# Recognition of a SnoaL-like domain by a nanobody

A protein surface that mixes oily and charged groups poses a double problem: a binder must cover the nonpolar side chains without stranding the polar ones away from water or a partner. The site considered here, on a SnoaL-like domain from Corynebacterium, is of this kind. Its helices, strands and loops place aromatic and aliphatic residues close to several carboxylates.

Target sequence: MNLSPDITPEGAGSIVNNSIRFDRSLAGSVEEIFEAVYAIMVSPDGTVDFHYGDDGNATGEVLTKDVPHTLVHTWSGPGLPVSTVTWKCGEGSIRLLHEGVVGDEAVEYAVCWHLTLDRLSGDTSDVDKLYQYYGHVA

Starting nanobody (VHH): DVQLVESGGGLVQPGGSLRLSCAASESTFSRYSMAWYRQGPGEQRELVAVILPMGFIQYADSVKGRFTISRDNAKNMVYLLMSNLRPEDTAVYYCNRFRGEPWGQGTQVTVSS

Predicted starting complex, target first:
Amino acid sequence: MNLSPDITPEGAGSIVNNSIRFDRSLAGSVEEIFEAVYAIMVSPDGTVDFHYGDDGNATGEVLTKDVPHTLVHTWSGPGLPVSTVTWKCGEGSIRLLHEGVVGDEAVEYAVCWHLTLDRLSGDTSDVDKLYQYYGHVA
Amino acid sequence: DVQLVESGGGLVQPGGSLRLSCAASESTFSRYSMAWYRQGPGEQRELVAVILPMGFIQYADSVKGRFTISRDNAKNMVYLLMSNLRPEDTAVYYCNRFRGEPWGQGTQVTVSS
């Protein structure tokens, strides 16, 4: 077991001042990347759907849809403060900013966004390593 | 503070199946990753499976294809369906928030040949 060096996961984001930020490279045109983000985040009825099963506790709504560059939406749920997620798409690139993330949930959101971005790029990550990393830097 | 109660353990023959349940006392646990761990005789506690709030799942290599973790957030429940059980699966099984403390009493699973 190597406890000394913290190994930064591939594509890791940062948690700074109640915000989570990612910047990733991935294959695709700006239009393809936007379409993939929209398909993951937005249900057919136009709502943002982050439920944890059929009885999900958190939802959101689209605030800005500036195709093919920008998607802004909220994240909210019972007892949670409203927070805002901004996706910025470019040629072969994607940026995510999640603002208004307070409390212990910042690590959970960072891990979940990391895995979401991995899914978009076809990557995988070890969940234990992600929690170790984001729990350390938070 | 979340209290977690594991149940569903028992004595089973090799090749058999069991479903473990974990009841949480607090509805906010649905916002956190949940995991099953196990500790065999004379062994260290090891991660078996983890399920994240957005539906991501990872398994230990030793149980892939045989065990299934799931959660029911409306009922504050986490489950572990264990199939094709082997003697080496004998352990006390614990449910917890991933990397969480403290630990409950667990539920004993004994696979007897």
């Amino acid at each position: 077991m190597n406890l000394s060096p913290d190994i930064t996961p591939e594509g890791a984001g940062s948690i700074v001042n109640n915000s989570i930020r990612f910047d990733r490279s991935l294959a695709g045109s700006v239009e393809e990347i936007f379409e993939a983000v929209y398909a993951i985040m937005v249900s057919p009825d136009g709502t943002v759907d982050f439920h944890y099963g059929d009885d999900g506790n958190a939802t959101g709504e689209v605030l800005t849809k500036d195709v093919p560059h920008t998607l802004v939406h909220t994240w909210s749920g019972p007892g949670l403060p409203v927070s805002t997620v901004t996706w910025k798409c470019g040629e072969g690139s994607i940026r995510l900013l999640h603002e208004g993330v307070v409390g212990d949930e910042a690590v959970e959101y960072a891990v979940c966004w990391h895995l979401t971005l991995d899914r978009l790029s076809g990557d995988t990550s070890d969940v234990d390593k992600l929690y170790q990393y984001y729990g350390h830097v938070a | 503070d979340v209290q977690l109660v594991e149940s569903g353990g028992g004595l089973v023959q090799p090749g058999g199946s069991l479903r473990l349940s974990c009841a949480a006392s607090e509805s906010t646990f649905s916002r956190y990753s949940m995991a099953w761990y196990r500790q065999g005789p004379g062994e260290q506690r090891e991660l078996v499976a983890v399920i994240l709030p957005m539906g991501f799942i990872q398994y230990a290599d030793s149980v892939k294809g045989r065990f299934t973790i799931s959660r029911d957030n409306a009922k504050n429940m986490v489950y572990l369906l264990m199939s094709n059980l082997r003697p080496e699966d004998t352990a006390v099984y614990y449910c917890n928030r991933f990397r969480g403390e403290p630990w409950g009493q667990g539920t004993q699973v004994t696979v007897s040949s």

All structures and outcomes here are computed, and none has been confirmed by experiment. Residues are numbered sequentially along each chain, not by an antibody convention. Every substitution is in the binder, and each variant is compared with the parent, the best design up to that point.

## Variant 1: R31->I, S33->Y, L52->A

In CDR1, binder R31 touches target L80 and forms a salt bridge with E105, while binder S33 hydrogen-bonds to target E108 and Y131. In CDR2, L52 rests against target V111, C112, V127 and Y131.

The modelled interface deteriorates sharply, and no reliable pose emerges. Lost polar bonds, crowding at position 33 and reduced nonpolar cover could each contribute.

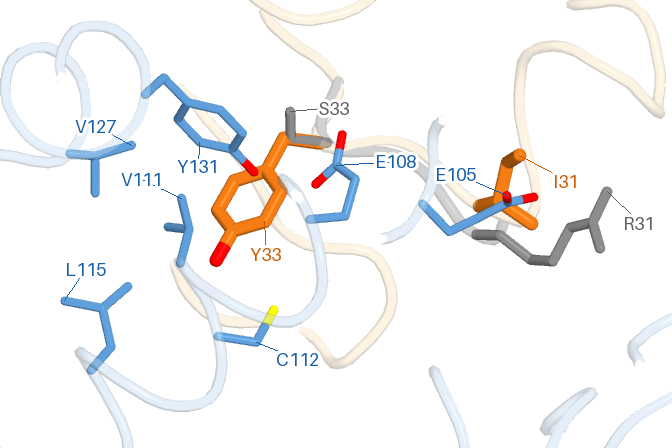
S33->Y and R31->I, laid onto the parent's pose near target E105, E108 and Y131, with old side chains gray, new ones orange and target residues blue. Each close-up shows one of several predicted models, with close polar atoms joined by dashes; the description keeps to bonds found in a majority of the models.

## Variant 2: F56->L, F98->L

Binder F56 lies against target C112, L115, T116 and R119. Binder F98, in CDR3, meets target V127, D128 and Y131.

With both rings replaced, the modelled interface deteriorates and the binder's placement becomes uncertain. Leucine keeps the nonpolar character but has less flat surface, which may matter at one site or both.

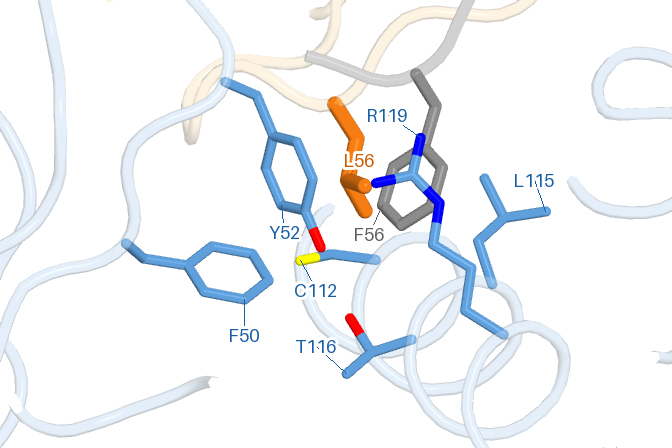
F56->L beside target C112, L115, T116 and R119.

## Variant 3: L52->P

This substitution acts alone on the binder leucine that covers target V111, C112, V127 and Y131.

The modelled interface deteriorates severely, leaving no dependable pose. Proline has a shorter reach and restricts the backbone, so it may both uncover the patch and distort CDR2.

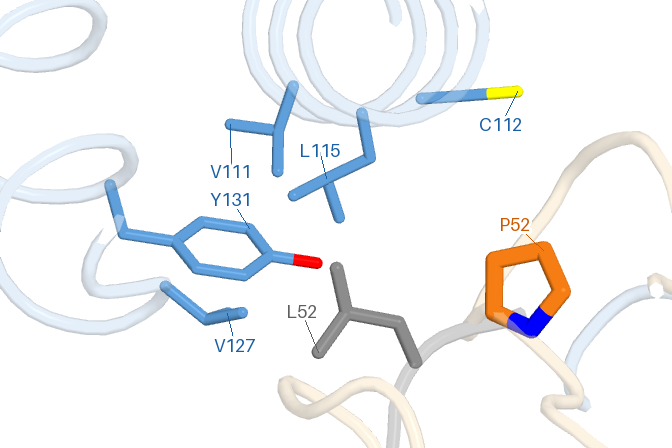
L52->P near target V111, C112, V127 and Y131.

## Variant 4: S30->E, F56->G, R99->L

Binder S30 has no consistent partner, and F56 covers the target helix around L115. Binder R99 forms a salt bridge with target D128 and leans on Y131.

A large deterioration of the modelled interface follows, with no trustworthy pose. Deleting the side chain at 56 and removing the charge at 99 are both plausible causes, and the added glutamate cannot be judged separately.

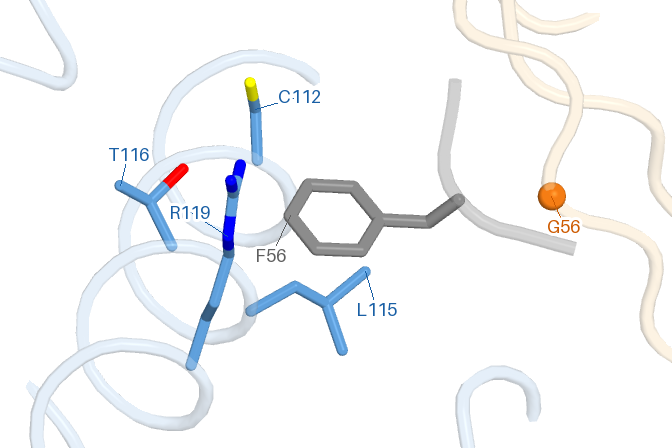
F56->G beside target C112, L115, T116 and R119.

## Variant 5: Y32->N, F98->Y

Binder Y32 touches target E108, and binder F98 sits against target V127, D128 and Y131.

The modelled interface deteriorates, and the complex has no well-defined arrangement. One substitution removes a ring and the other adds a hydroxyl that may lack room or a partner, but which matters is unresolved.

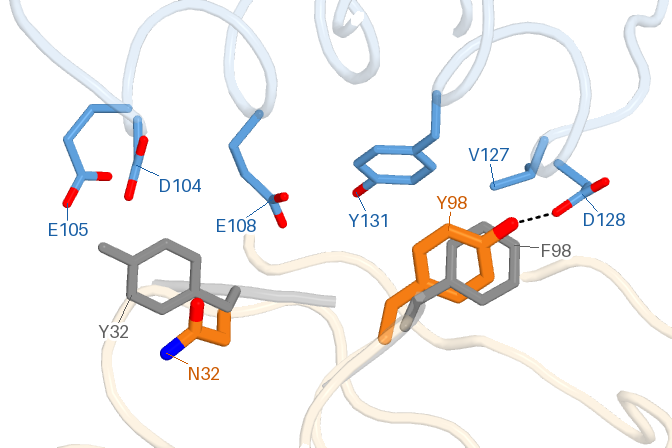
F98->Y and Y32->N among target E105, E108, V127, D128 and Y131.

## Variant 6: F56->W

The binder phenylalanine facing target C112, L115, T116 and R119 becomes a larger aromatic residue.

Here the modelled interface deteriorates, without a credible pose. Since the substitution stands alone, aromatic character is evidently not enough, and the fused rings may be too broad for this surface.

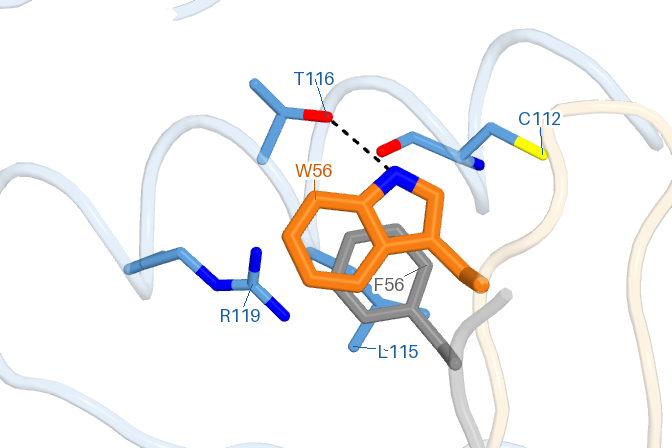
F56->W beside target C112, L115, T116 and R119.

## Variant 7: S27->N, R31->S, L52->D

Binder S27 makes no lasting contact, R31 pairs with target E105, and L52 occupies the nonpolar patch around target V111 and V127.

The modelled interface deteriorates greatly, and no pose can be relied on. Burying a carboxylate among nonpolar groups is costly, making aspartate a likely culprit, although the arginine's salt bridge is also forfeited.

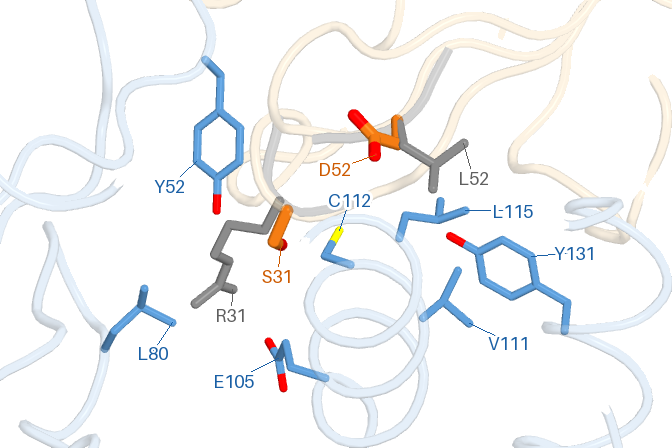
L52->D and R31->S, laid onto the parent's pose near target L80, E105, V111, C112 and Y131.

## Variant 8: R97->M

Binder R97, in CDR3, only grazes target D104.

The modelled interface deteriorates sharply and yields no settled pose. So slight a contact does not explain the result. The arginine may support the CDR3 loop or offset the target's nearby negative charge.

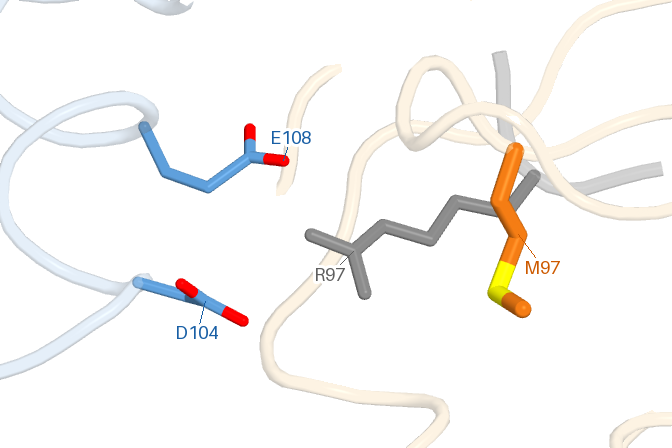
R97->M near target D104 and E108.

## Variant 9: R99->N

Binder R99, which pairs with target D128 and lies against Y131, becomes short and neutral.

This causes the modelled interface to deteriorate, and the pose is uncertain. Asparagine probably cannot reach far enough to replace either interaction, and the effects of length and charge remain entangled.

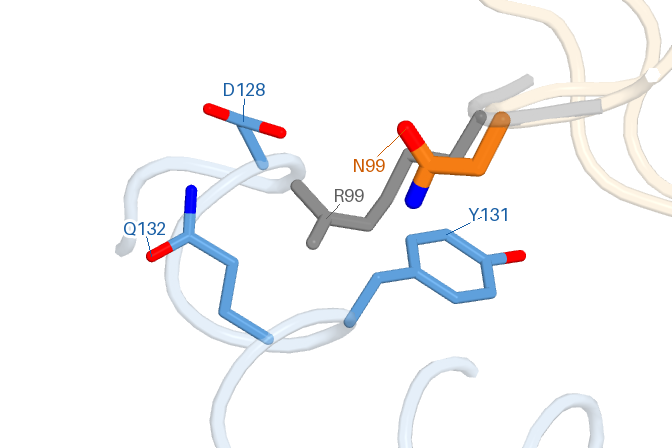
R99->N near target D128, Y131 and Q132.

## Variant 10: Q58->Y, R99->H

Binder Q58 hydrogen-bonds to the backbone of target S125 and V127 and touches D126 and V127. Binder R99 engages target D128 and Y131.

The modelled interface deteriorates, with no convincing placement of the binder. Tyrosine may be unable to reproduce the amide's bonds, and histidine is shorter than arginine and mostly neutral. Either could account for the loss.

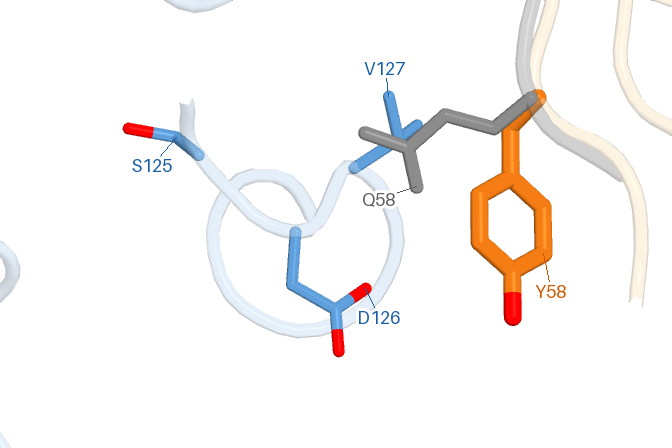
Q58->Y, laid onto the parent's pose beside target S125, D126 and V127.

## Variant 11: V50->F, F56->Y

Binder V50 touches target V127, while binder F56 covers target C112, L115, T116 and R119.

The modelled interface deteriorates by a wide margin, and no reliable pose is found. A ring in place of the small valine might crowd target V127, but its effect cannot be separated from that of the hydroxyl at 56.

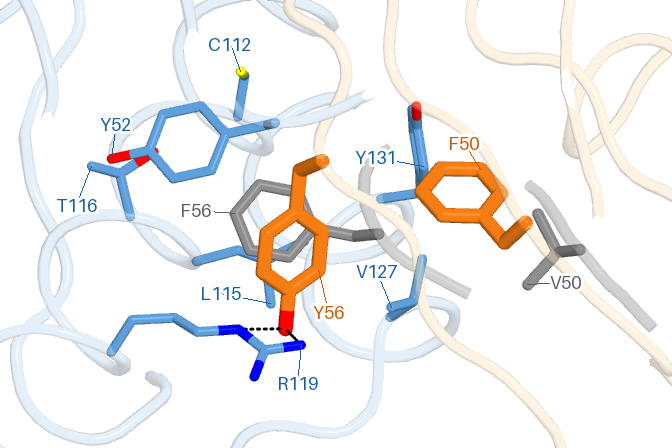
F56->Y and V50->F near target C112, L115, T116, R119 and V127.

## Variant 12: M54->F

Binder M54, in CDR2, reaches target F50, C112 and W113.

The modelled interface improves, and this variant becomes the parent. F54 keeps those partners and adds target Y52, W75 and Y109. A rigid ring probably fills this aromatic pocket better than a flexible thioether does. Elsewhere, binder R31 trades target L80 for G79, and binder Q58 exchanges its hydrogen bond to target S125 for one to D126.

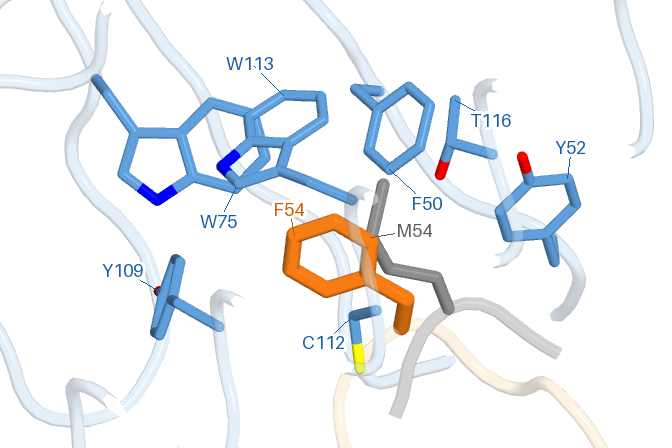
M54->F among target F50, Y52, W75, Y109, C112 and W113.

## Variant 13: Y32->H, P53->M, F56->Y

In the parent, binder Y32 only brushes target D104, E105 and E108. Binder P53 touches target P78 and E108, and binder F56 meets target Y52, C112, L115 and T116.

Together the substitutions improve the modelled interface, and all are carried forward. H32 remains marginal, while M53 extends to target Y109 and C112. Y56 gives up target Y52 but touches R119 and hydrogen-bonds to T116. Binder Q58 loses its bond to target D126.

The longer reach at 53 and the partnered hydroxyl at 56 may both help, though neither is isolated. Tyrosine's acceptance here points toward V50->F, or the different parent, as the difficulty in variant 11.

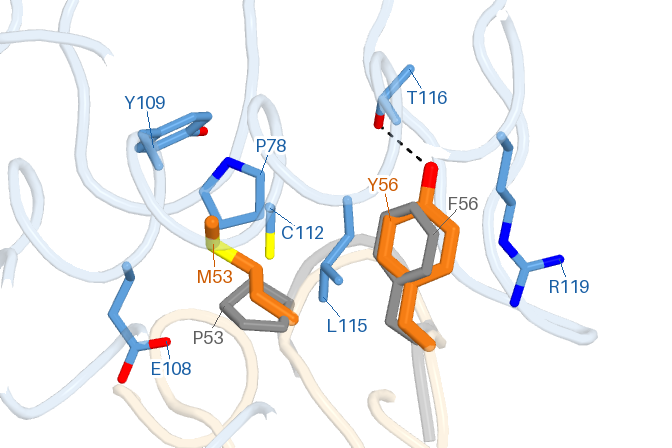
F56->Y and P53->M beside target P78, Y109, C112, T116 and R119.

## Variant 14: M53->L, F54->M, F98->D

Binder M53 spans target P78, E108, Y109 and C112, F54 fills the aromatic pocket, and F98 touches target D128 and Y131.

The modelled interface deteriorates steeply. L53 retains only target Y109, M54 loses target F50 and Y52, and D98 finds no stable partner. Binder S33 also loses a hydrogen bond to target E108, although R99 gains contact with target Y131. Reversing the favorable substitution at 54 probably contributes, as may placing an acid near target D128.

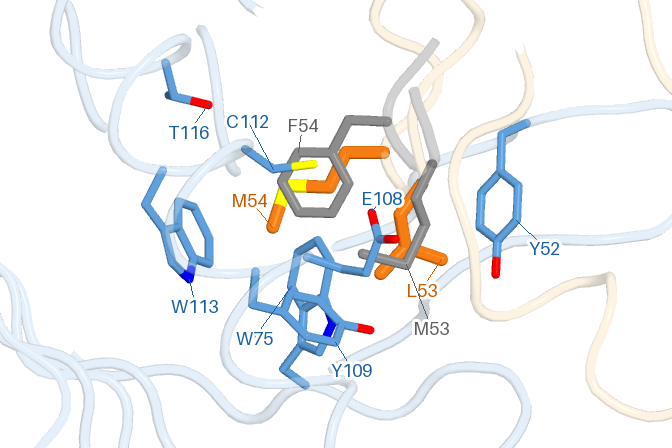
F54->M and M53->L near target Y52, W75, Y109, C112 and W113.

## Variant 15: L52->Y, F98->V

Binder L52 now touches target C112, V127 and Y131, and binder F98 lies against target D128 and Y131.

The modelled interface improves, making this the new parent. Binder Y52 leaves target C112 but adds V111 and L115, while V98 keeps only target Y131. Binder L47, in the framework, takes up contact with target V127 as Q58 releases it. Binder R99 gains target Y131, and Y56 loses target C112.

Broader nonpolar cover at 52 would fit the earlier losses with smaller residues there. The compact valine may also make room, so the credit belongs to the pair.

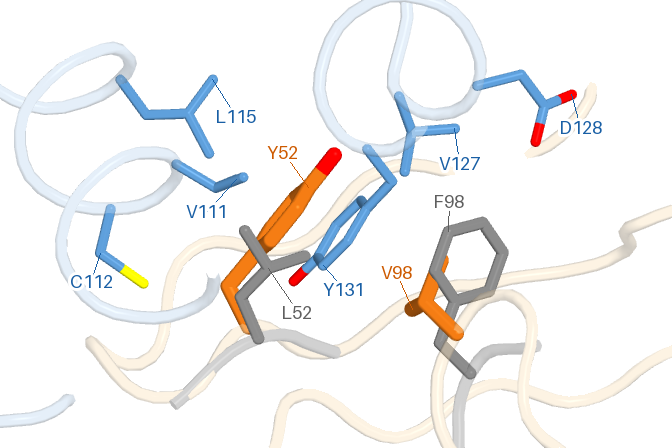
L52->Y and F98->V among target V111, L115, V127, D128 and Y131.

## Variant 16: M53->L, R99->W

Binder M53 touches target E108, Y109 and C112. Binder R99 rests on target Y131 and Q132, no longer forming a salt bridge with D128.

The modelled interface is essentially unchanged, and the parent is kept. L53 again touches only target Y109, while W99 preserves the arginine's contacts and hydrogen-bonds to target D128. A gain may offset a loss, or both substitutions may be neutral. In this parent, position 99 does not appear to require a charge.

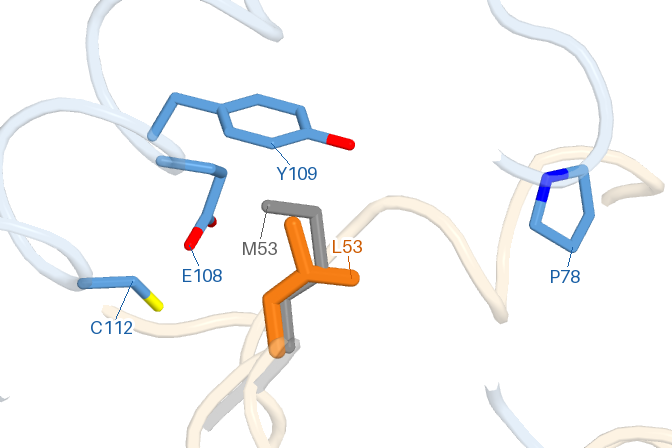
M53->L near target P78, E108, Y109 and C112.

## Variant 17: R31->K, H32->N, F54->V

Binder R31 touches target P78 and G79 and forms a salt bridge with E105. Binder H32 skims target E108, and F54 sits in the aromatic pocket.

The modelled interface deteriorates heavily, and the pose shifts. K31 loses the salt bridge, and N32 remains marginal. V54 meets target L80, E108, Y109 and C112 but none of F50, Y52, W75 or W113. Binder M53 moves from target Y109 and C112 to L80, while L47 loses target V127 and Y56 regains C112. Valine is probably too short to anchor the loop, though the lysine may share responsibility.

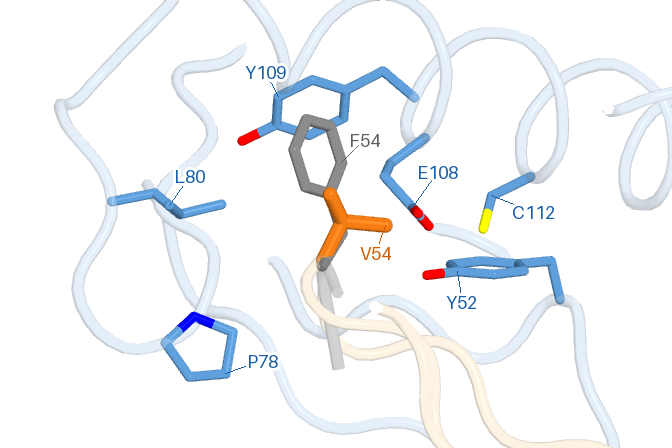
F54->V, with the parent laid onto the new pose, near target Y52, L80, E108, Y109 and C112.

## What the target asks of a binder

The best design is variant 15, which carries Y32->H, L52->Y, P53->M, M54->F, F56->Y and F98->V. Its modelled interface is confidently placed and greatly improved over the start.

Final sequence: DVQLVESGGGLVQPGGSLRLSCAASESTFSRHSMAWYRQGPGEQRELVAVIYMFGYIQYADSVKGRFTISRDNAKNMVYLLMSNLRPEDTAVYYCNRVRGEPWGQGTQVTVSS

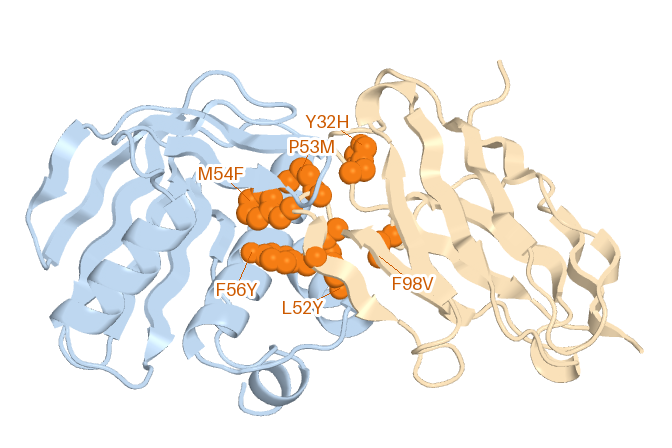
The final complex, with the target pale blue, the binder pale orange and the side chains that differ from the start as orange spheres.

The predictions favor a largely aromatic CDR2. The clearest preference is for phenylalanine at binder position 54, in the pocket of target F50, Y52, W75, Y109, C112 and W113. Evidence from combined substitutions supports tyrosine at binder 52 over target V111, L115, V127 and Y131, methionine at 53 along target Y109 and C112, and tyrosine at 56 bonding to target T116.

Around this core, the favored design keeps binder R31 paired with target E105, the small S33 bonded to target E108 and Y131, and Q58 bonded to the backbone of target S125. In CDR3, R97 is worth retaining despite its scant contact, valine suffices at 98, and a long side chain at 99, arginine or possibly tryptophan, covers target Y131 and Q132.

The predictions disfavor proline at binder 52, smaller side chains at 54, tryptophan at 56, methionine at 97 and asparagine at 99. With less certainty, because other substitutions accompany them, they also argue against acids at 52 or 98, reduced bulk at 52 or 56, large rings at 33 or 50, and replacing the arginine at 31.